# Shaping a minibinder for a 4-vinyl reductase domain

A valine on one of the target's helices stands out at this site: the starting binder's first helix rests on it, while the second hydrogen-bonds to its backbone. The target is a 4-vinyl reductase 4VR domain-containing protein from Chloracidobacterium, possibly one domain of it, and the binder has 64 residues in three helices. All structures and binding outcomes here are computed, not measured.

Target sequence: MDTLPRPICCRPVTDDERAAQLSTVRHWKVQGSLIKSRLLYLQMKHGIATLKHILQSLGEADRAVLTKTVFVGEWYELGLLIRLDAAIVAELGATTPDLLEALGAFSAELNIGGTYESLVQRDVEGFLQLSAVVSPTFQTFGSARYEPENKTGLVRAGTVCLAYDTAPPSQYCQSGIGYFRRAVELCGGIHPEVTITGCRREGAPECRFRICWQPSGASTIPMT

Starting binder: NIEELKKILVKILLKGLEKVIETGKIDDEDTKDQIRFYIIQLNRYKDYMSPEDEKEFEELKKKI

Predicted complex (target, then binder):
């Protein structure tokens, strides 16, 4: 047993399993910026023909929404994002390693590094602490908090904890790995590592992302 | 302290709104969408605005 299995929340599921999971959270919504970042990822990294091909593979209702303007400030069904991500993985997953993490990282790049750059802090822990009040901006479900760890070495660490009333759909947390990794980089963290240390689908009380990073030079040195 | 974080978020959101108004093209749909986002979020946290924050918010809304 040289490796630990992936958390259940990161394992692929069948279309029927996905539909069953989504039936438990049909009223959960995400901000349009998450949806728009997926469309821009496809267009910029893979081209308009690939984007159109993937949209054609979706059900008619989903395609109808996605072929109109997606507004970053509007609310969209979580199910739309999950079904879109499944279609992206089905088309590109064999040739793009860690694709769901890459989708999350691209979302952080566009949203935190661009559209909502005012949320960027020069201090990684300052950014992570804000997750508690920023999360309702991006999703209508769950709540976030940050638990710092002791700073006794060159590497800093802490955990973002997400409490949900019911387990989120499989693979939703996997894009979160990429999101937090990229967000920490944008806030000046060096060589971040993000690990899921709690999985609601495995019976943990919360979804937990443990984040480790090295502080950048003088601009990130803690107050002394 | 969650109250202090909300007050900090208000200041971040005001700075974001100001930047979008100053740098955006008024007829651009993405600019309009970003402005709408900031106004919605600032209204959500209105109880955490200082009097100076409230004044700044009202002044920014006049520029729209």
């Amino acid at each position: 047993m040289d490796t630990l299995p992936r958390p259940i929340c990161c394992r692929p599921v069948t279309d029927d399993e996905r539909a069953a999971q989504l039936s438990t959270v049909r009223h959960w919504k995400v901000q349009g910026s998450l949806i728009k970042s997926r469309l821009l990822y496809l267009q910029m990294k893979h081209g308009i023909a690939t984007l159109k091909h993937i949209l054609q593979s979706l059900g008619e209702a989903d395609r109808a929404v996605l072929t109109k303007t997606v507004f970053v400030g509007e609310w969209y069904e979580l199910g739309l994002l999950i079904r879109l991500d499944a279609a992206i993985v089905a088309e590109l997953g064999a040739t793009t390693p860690d694709l769901l993490e890459a989708l999350g990282a691209f979302s952080a790049e566009l949203n935190i590094g661009g559209t909502y750059e005012s949320l960027v802090q020069r201090d990684v822990e300052g950014f992570l602490q804000l997750s508690a009040v920023v999360s309702p901006t991006f999703q209508t479900f769950g709540s976030a908090r940050y638990e710092p760890e002791n700073k006794t070495g060159l590497v800093r660490a802490g955990t973002v904890c997400l409490a949900y009333d019911t387990a989120p759909p499989s693979q939703y947390c996997q894009s979160g790995i990429g999101y937090f990794r990229r967000a920490v980089e944008l806030c000046g963290g060096i060589h971040p590592e993000v690990t899921i240390t709690g999985c609601r689908r495995e019976g943990a009380p919360e979804c937990r992302f443990r984040i480790c990073w090295q502080p950048s030079g003088a601009s990130t040195i803690p107050m002394t | 302290n969650i109250e202090e974080l909300k007050k900090i978020l208000v200041k971040i959101l005001l700075k974001g709104l100001e930047k979008v108004i100053e740098t955006g093209k008024i007829d651009d749909e993405d600019t309009k969408d970003q402005i709408r986002f900031y106004i919605i979020q600032l209204n959500r946290y209105k109880d955490y605005m200082s009097p100076e924050d409230e004044k700044e918010f009202e002044e920014l809304k006049k520029k729209i």

That valine is Val133. Every edit is made in the binder, and each variant is compared with the working design, the best so far.

## p.Lys6Met + p.Glu29Asp

Does methionine at 6 help, alongside a shorter acid at 29?

Predicted affinity is lower. Binder Met6 adds target Val134 to its Val133 contact, but binder Leu5 leaves Val133 and binder Lys19 loses its salt bridge to target Glu117. Those losses may outweigh the new packing.

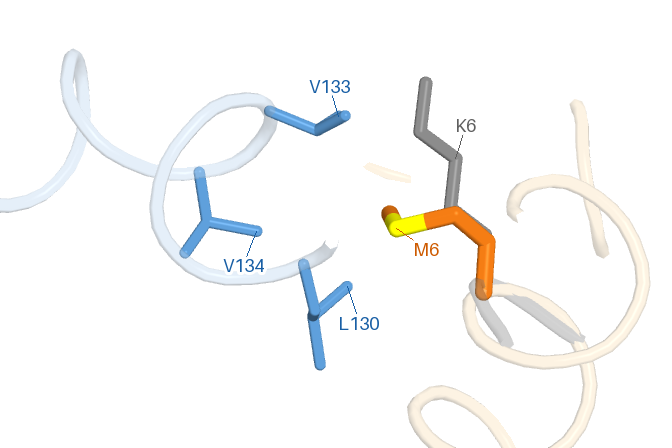
The p.Lys6Met edit, with the old side chain gray, the new one orange, and target Leu130, Val133 and Val134 blue. Here and below, any dashes link polar atoms that lie close in one sampled model; the discussion ignores those that don't recur across predictions.

## p.Lys6Leu + p.Tyr38Phe + p.Arg44Lys + p.Asp53Gln

What comes of editing all three helices?

The modelled interaction gets weaker. Binder Phe38 lacks the hydroxyl that bonded to the backbone of target Thr115, and binder Lys44 loses arginine's bond to the backbone of target Pro136. The binder also shifts, so the cause is hard to isolate.

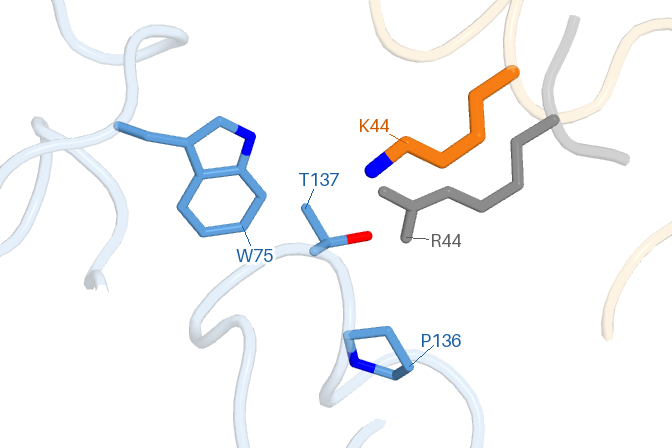
The p.Arg44Lys edit beside target Trp75, Pro136 and Thr137.

## p.Gly16Tyr + p.Phe37Met

What if position 16 gains a ring and 37 loses one?

Computed binding drops sharply, and the binder cannot be placed reliably. Its Phe37 had rested against target Gln31 and Thr137, while Gly16 had no steady partner. Tyrosine may be too bulky there, though neither edit is tested alone.

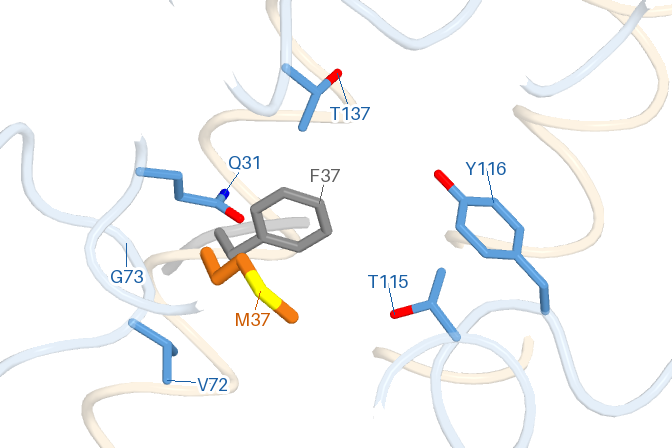
The p.Phe37Met edit with target Gln31, Val72 and Thr137.

## p.Leu9Gly + p.Asp33His

How do glycine at 9 and histidine at 33 fare?

Predicted affinity is much lower, with no dependable bound structure. Glycine removes the side chain that met target Val133 and may loosen the helix. Histidine replaces an aspartate that lay against target Phe71 and bonded to the Val72 backbone.

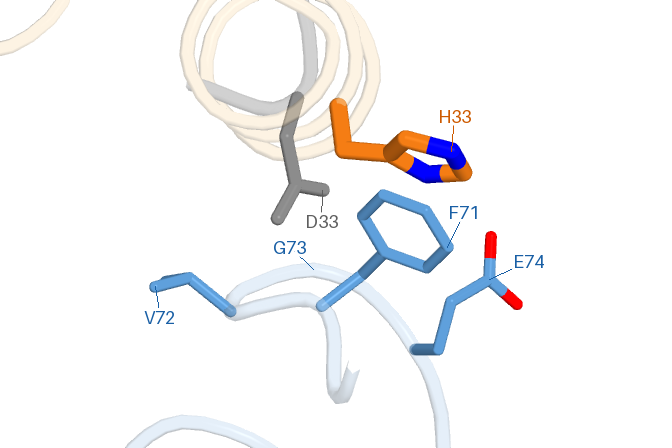
The p.Asp33His edit beside target Phe71 and Val72.

## p.Leu5Lys + p.Asp30Leu + p.Asp33Ile + p.Arg36Glu

What does rearranging the binder's charges do?

Computed binding goes down, and the placement becomes uncertain. Binder Asp30 and Arg36 had formed salt bridges with target Lys36 and Glu74, respectively. Leucine cannot make the first, and glutamate probably turns the second into repulsion.

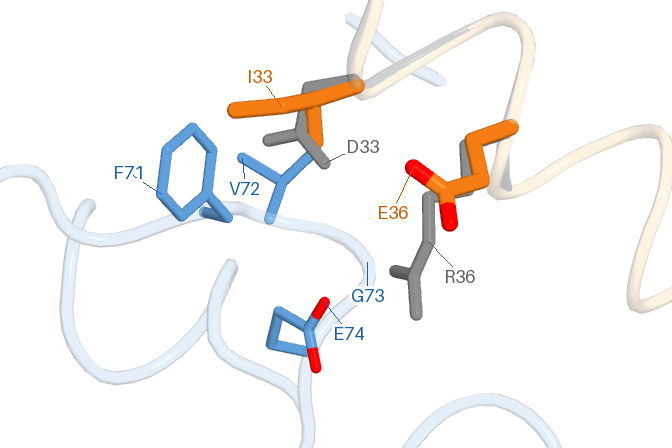
The p.Asp33Ile + p.Arg36Glu edits near target Phe71, Val72 and Glu74.

## p.Ile2Val + p.Leu5Met + p.Ile8Val + p.Ile12Lys

How does the first helix respond to a reshaped hydrophobic face?

The modelled interaction weakens. Binder Val2 only grazes target Val133, and binder Val8 loses a faint contact with target Leu130. Binder Lys12 reaches target Gln121 and Leu130 as well as Leu119, but a charge among leucines may be costly.

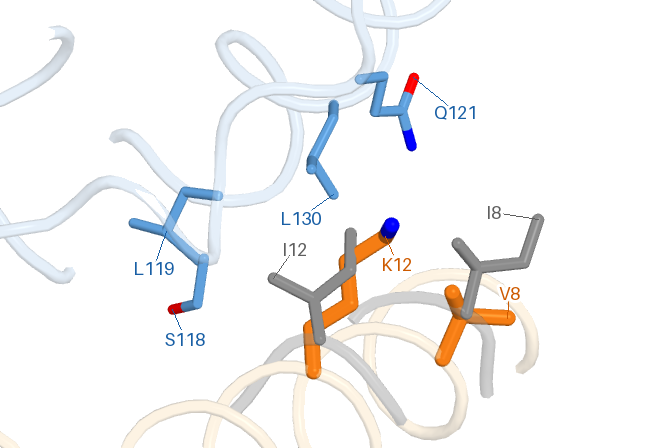
The p.Ile12Lys + p.Ile8Val edits with target Leu119, Gln121 and Leu130.

## p.Glu29Gln + p.Arg36Lys + p.Phe37Tyr + p.Arg44Gln

Do fairly conservative swaps in the second helix matter?

Predicted affinity falls steeply, and no clear binding arrangement emerges. The binder's arginines had held target Glu74 and the Pro136 backbone, and their replacements may lack the reach. Binder Tyr37 also brings a hydroxyl to a packing position.

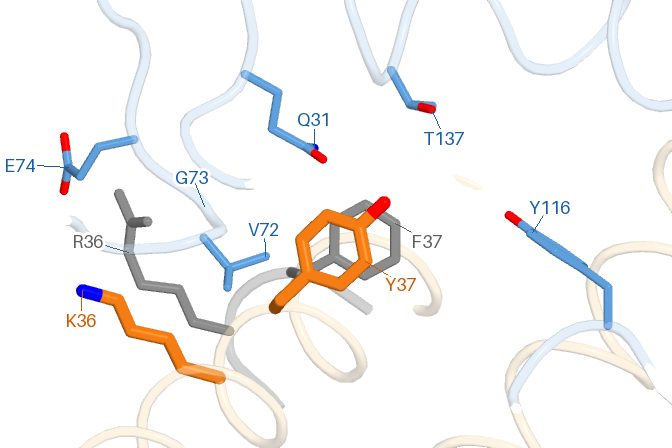
The p.Phe37Tyr + p.Arg36Lys edits near target Gln31, Glu74 and Thr137.

## p.Ile12Val + p.Glu18Ser

What about smaller side chains at 12 and 18?

Computed binding goes down. Binder Val12 still touches target Leu119, and binder position 18 has no steady partner before or after. The contacts do not explain this result.

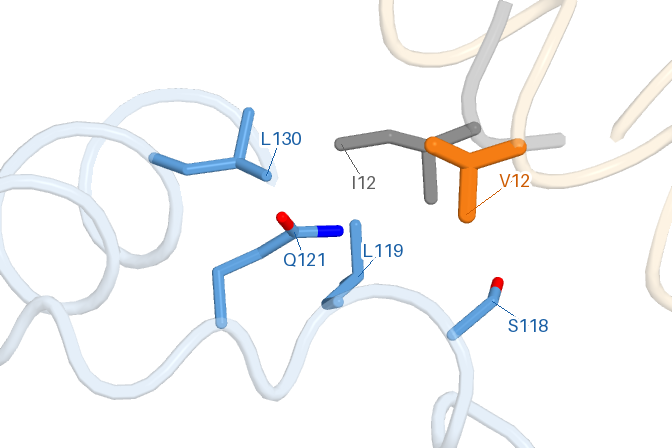
The p.Ile12Val edit beside target Ser118 and Leu119.

## p.Leu5Phe + p.Leu9Met

Can phenylalanine and methionine stand in for two leucines?

The modelled interaction gets far weaker, leaving the binder's position unresolved. Both leucines had leaned on target Val133, with binder Leu5 also meeting target Gln129. The replacements are hydrophobic too, which suggests that shape matters.

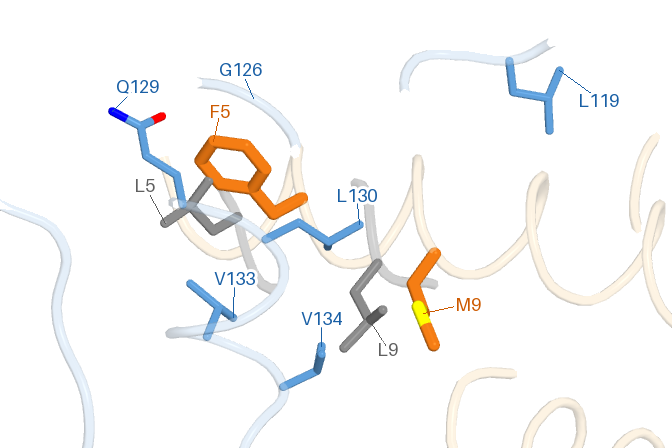
The p.Leu5Phe + p.Leu9Met edits with target Gln129, Leu130 and Val133.

## p.Ile2Val + p.Ile8Met + p.Leu9Ala + p.Asp33Gln

What happens when 2 and 9 shrink while 8 and 33 lengthen?

Predicted affinity is far lower, without a trustworthy model of the complex. Shortening binder Ile2 and Leu9 probably strips packing from target Val133. Binder Gln33 may also fail to reproduce aspartate's bond to the backbone of target Val72.

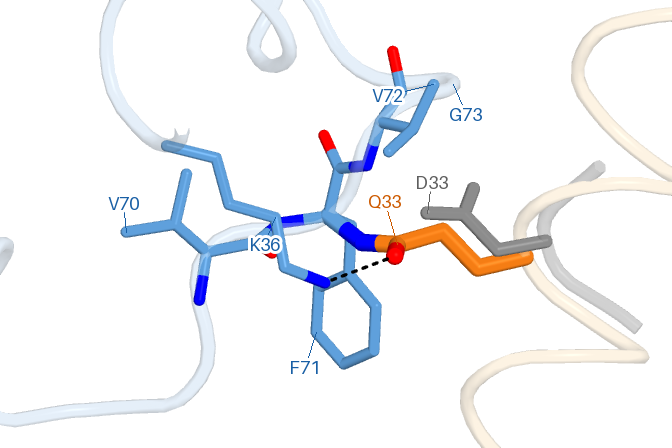
The p.Asp33Gln edit near target Lys36, Phe71 and Val72.

## p.Leu9Trp + p.Tyr38Leu

What if position 9 becomes aromatic and 38 aliphatic?

The modelled interaction gets stronger, and this variant becomes the working design. Where leucine met only target Val133, binder Trp9 also reaches target Tyr116, Leu119, Val134 and Thr137, hydrogen-bonding to the last. Its broad ring and NH group plausibly suit a hydrophobic patch with a polar edge.

Binder Leu38 gives up the backbone bond to target Thr115 but rests against that residue and Tyr116. Binder Lys19 and Arg36 gain bonds to the backbone of target Gly114 and Gly73, respectively. Tryptophan looks influential, but the two edits share the credit.

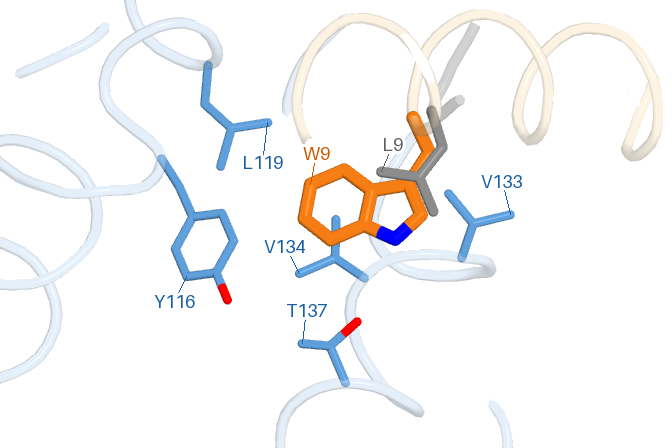
The p.Leu9Trp edit among target Tyr116, Leu119, Val133, Val134 and Thr137.

## p.Ile12Val + p.Gly16Ala + p.Ile26Leu + p.Phe37Met

How does the new working design take four nonpolar swaps?

Computed binding goes up, and all four edits are carried forward. Binder Val12 trades target Ser118 for Tyr116 while keeping Leu119. Binder Met37 leaves target Gln31 and Thr137 to lie along Val72 and Gly73. Binder Trp9 gains target Leu130 and Phe138 and releases Val133.

Binder Ala16 only brushes the target but may steady its own helix, and Leu26 makes no lasting contact. Both p.Ile12Val and p.Phe37Met appeared earlier in losing variants, so their effect may depend on the surrounding residues.

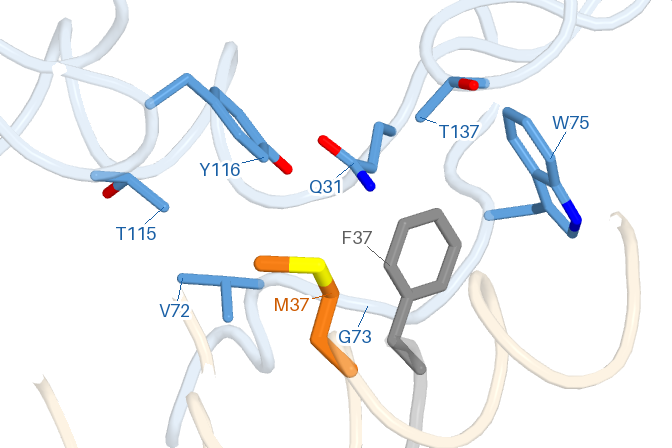
The p.Phe37Met edit with target Gln31, Val72, Gly73 and Thr137.

## p.Leu5Trp + p.Trp9Ala + p.Lys19Asn + p.Met37Gln

Can tryptophan move to position 5, with amides at 19 and 37?

Predicted affinity plunges, and no convincing placement remains. Binder Ala9 cannot fill the space between target Tyr116 and Phe138, and a tryptophan one turn away apparently does not compensate. Binder Asn19 also lacks the charge that paired with target Glu117.

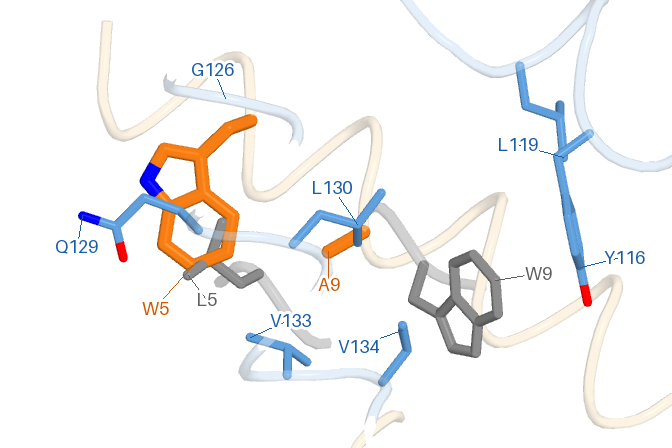
The p.Trp9Ala + p.Leu5Trp edits near target Tyr116, Leu130 and Val133.

## p.Leu13Phe + p.Leu38Arg

What do larger side chains at 13 and 38 bring?

The modelled interaction becomes much weaker. Both touch target Tyr116, and binder Arg38 even hydrogen-bonds to it. However, binder Trp9 loses its bond and packing with target Thr137, suggesting that the added bulk displaces it.

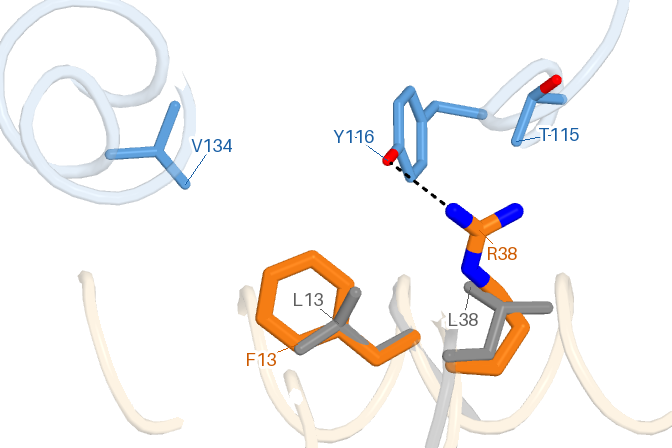
The p.Leu38Arg + p.Leu13Phe edits beside target Thr115, Tyr116 and Val134.

## p.Ile2Lys + p.Lys15Ala + p.Gln41Asn + p.Arg44Lys

What follows from a charge at 2 and shorter residues at 15, 41 and 44?

Computed binding is essentially unchanged, so the working design stays. Binder Lys2 and Asn41 keep the contacts with target Val133 and Thr137, and this time binder Lys44 retains the backbone bond to target Pro136. Binder Ala15 loosens contact with target Ser118, apparently at little cost.

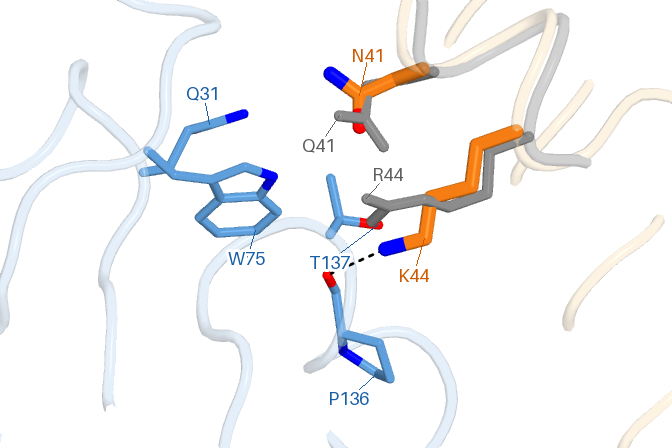
The p.Arg44Lys + p.Gln41Asn edits with target Pro136 and Thr137.

## What does this target want from a binder?

The best design carries p.Leu9Trp + p.Ile12Val + p.Gly16Ala + p.Ile26Leu + p.Phe37Met + p.Tyr38Leu. Its predicted affinity is far higher than the starting binder's, and its interface is modelled with confidence.

Final binder: NIEELKKIWVKVLLKALEKVIETGKLDDEDTKDQIRMLIIQLNRYKDYMSPEDEKEFEELKKKI

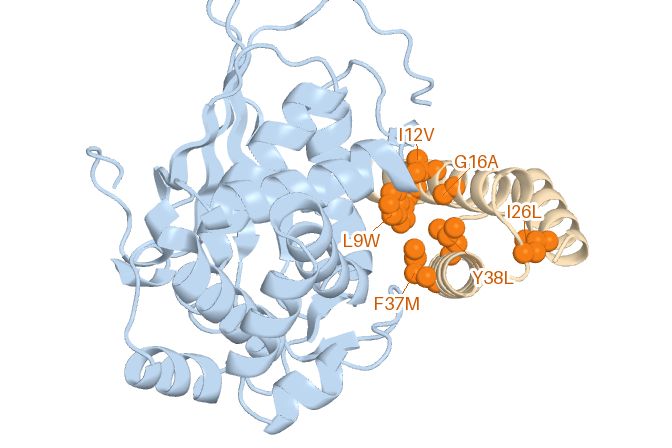
The final complex, with the target pale blue, the binder pale orange and side chains that differ from the start as orange spheres.

The predictions favor tryptophan at binder position 9, nestled among target Tyr116, Leu119, Leu130, Val134 and Phe138 and bonded to Thr137. They pair it with modest nonpolar binder residues: Leu5 against target Val133, Val12, Leu13 and Leu38 near target Tyr116, and Met37 along target Val72 and Gly73.

Around this core, they favor keeping binder Lys19, Asp30 and Arg36 opposite target Glu117, Lys36 and Glu74, with binder Asp33 bonded to the backbone of target Val72. Binder positions 2, 15, 41 and 44 appear more tolerant. Judging from combined edits, the choices to avoid are tiny residues at 9, large rings at 5, 13 or 16, positive charge at 12 or 38, and loss of the salt bridges.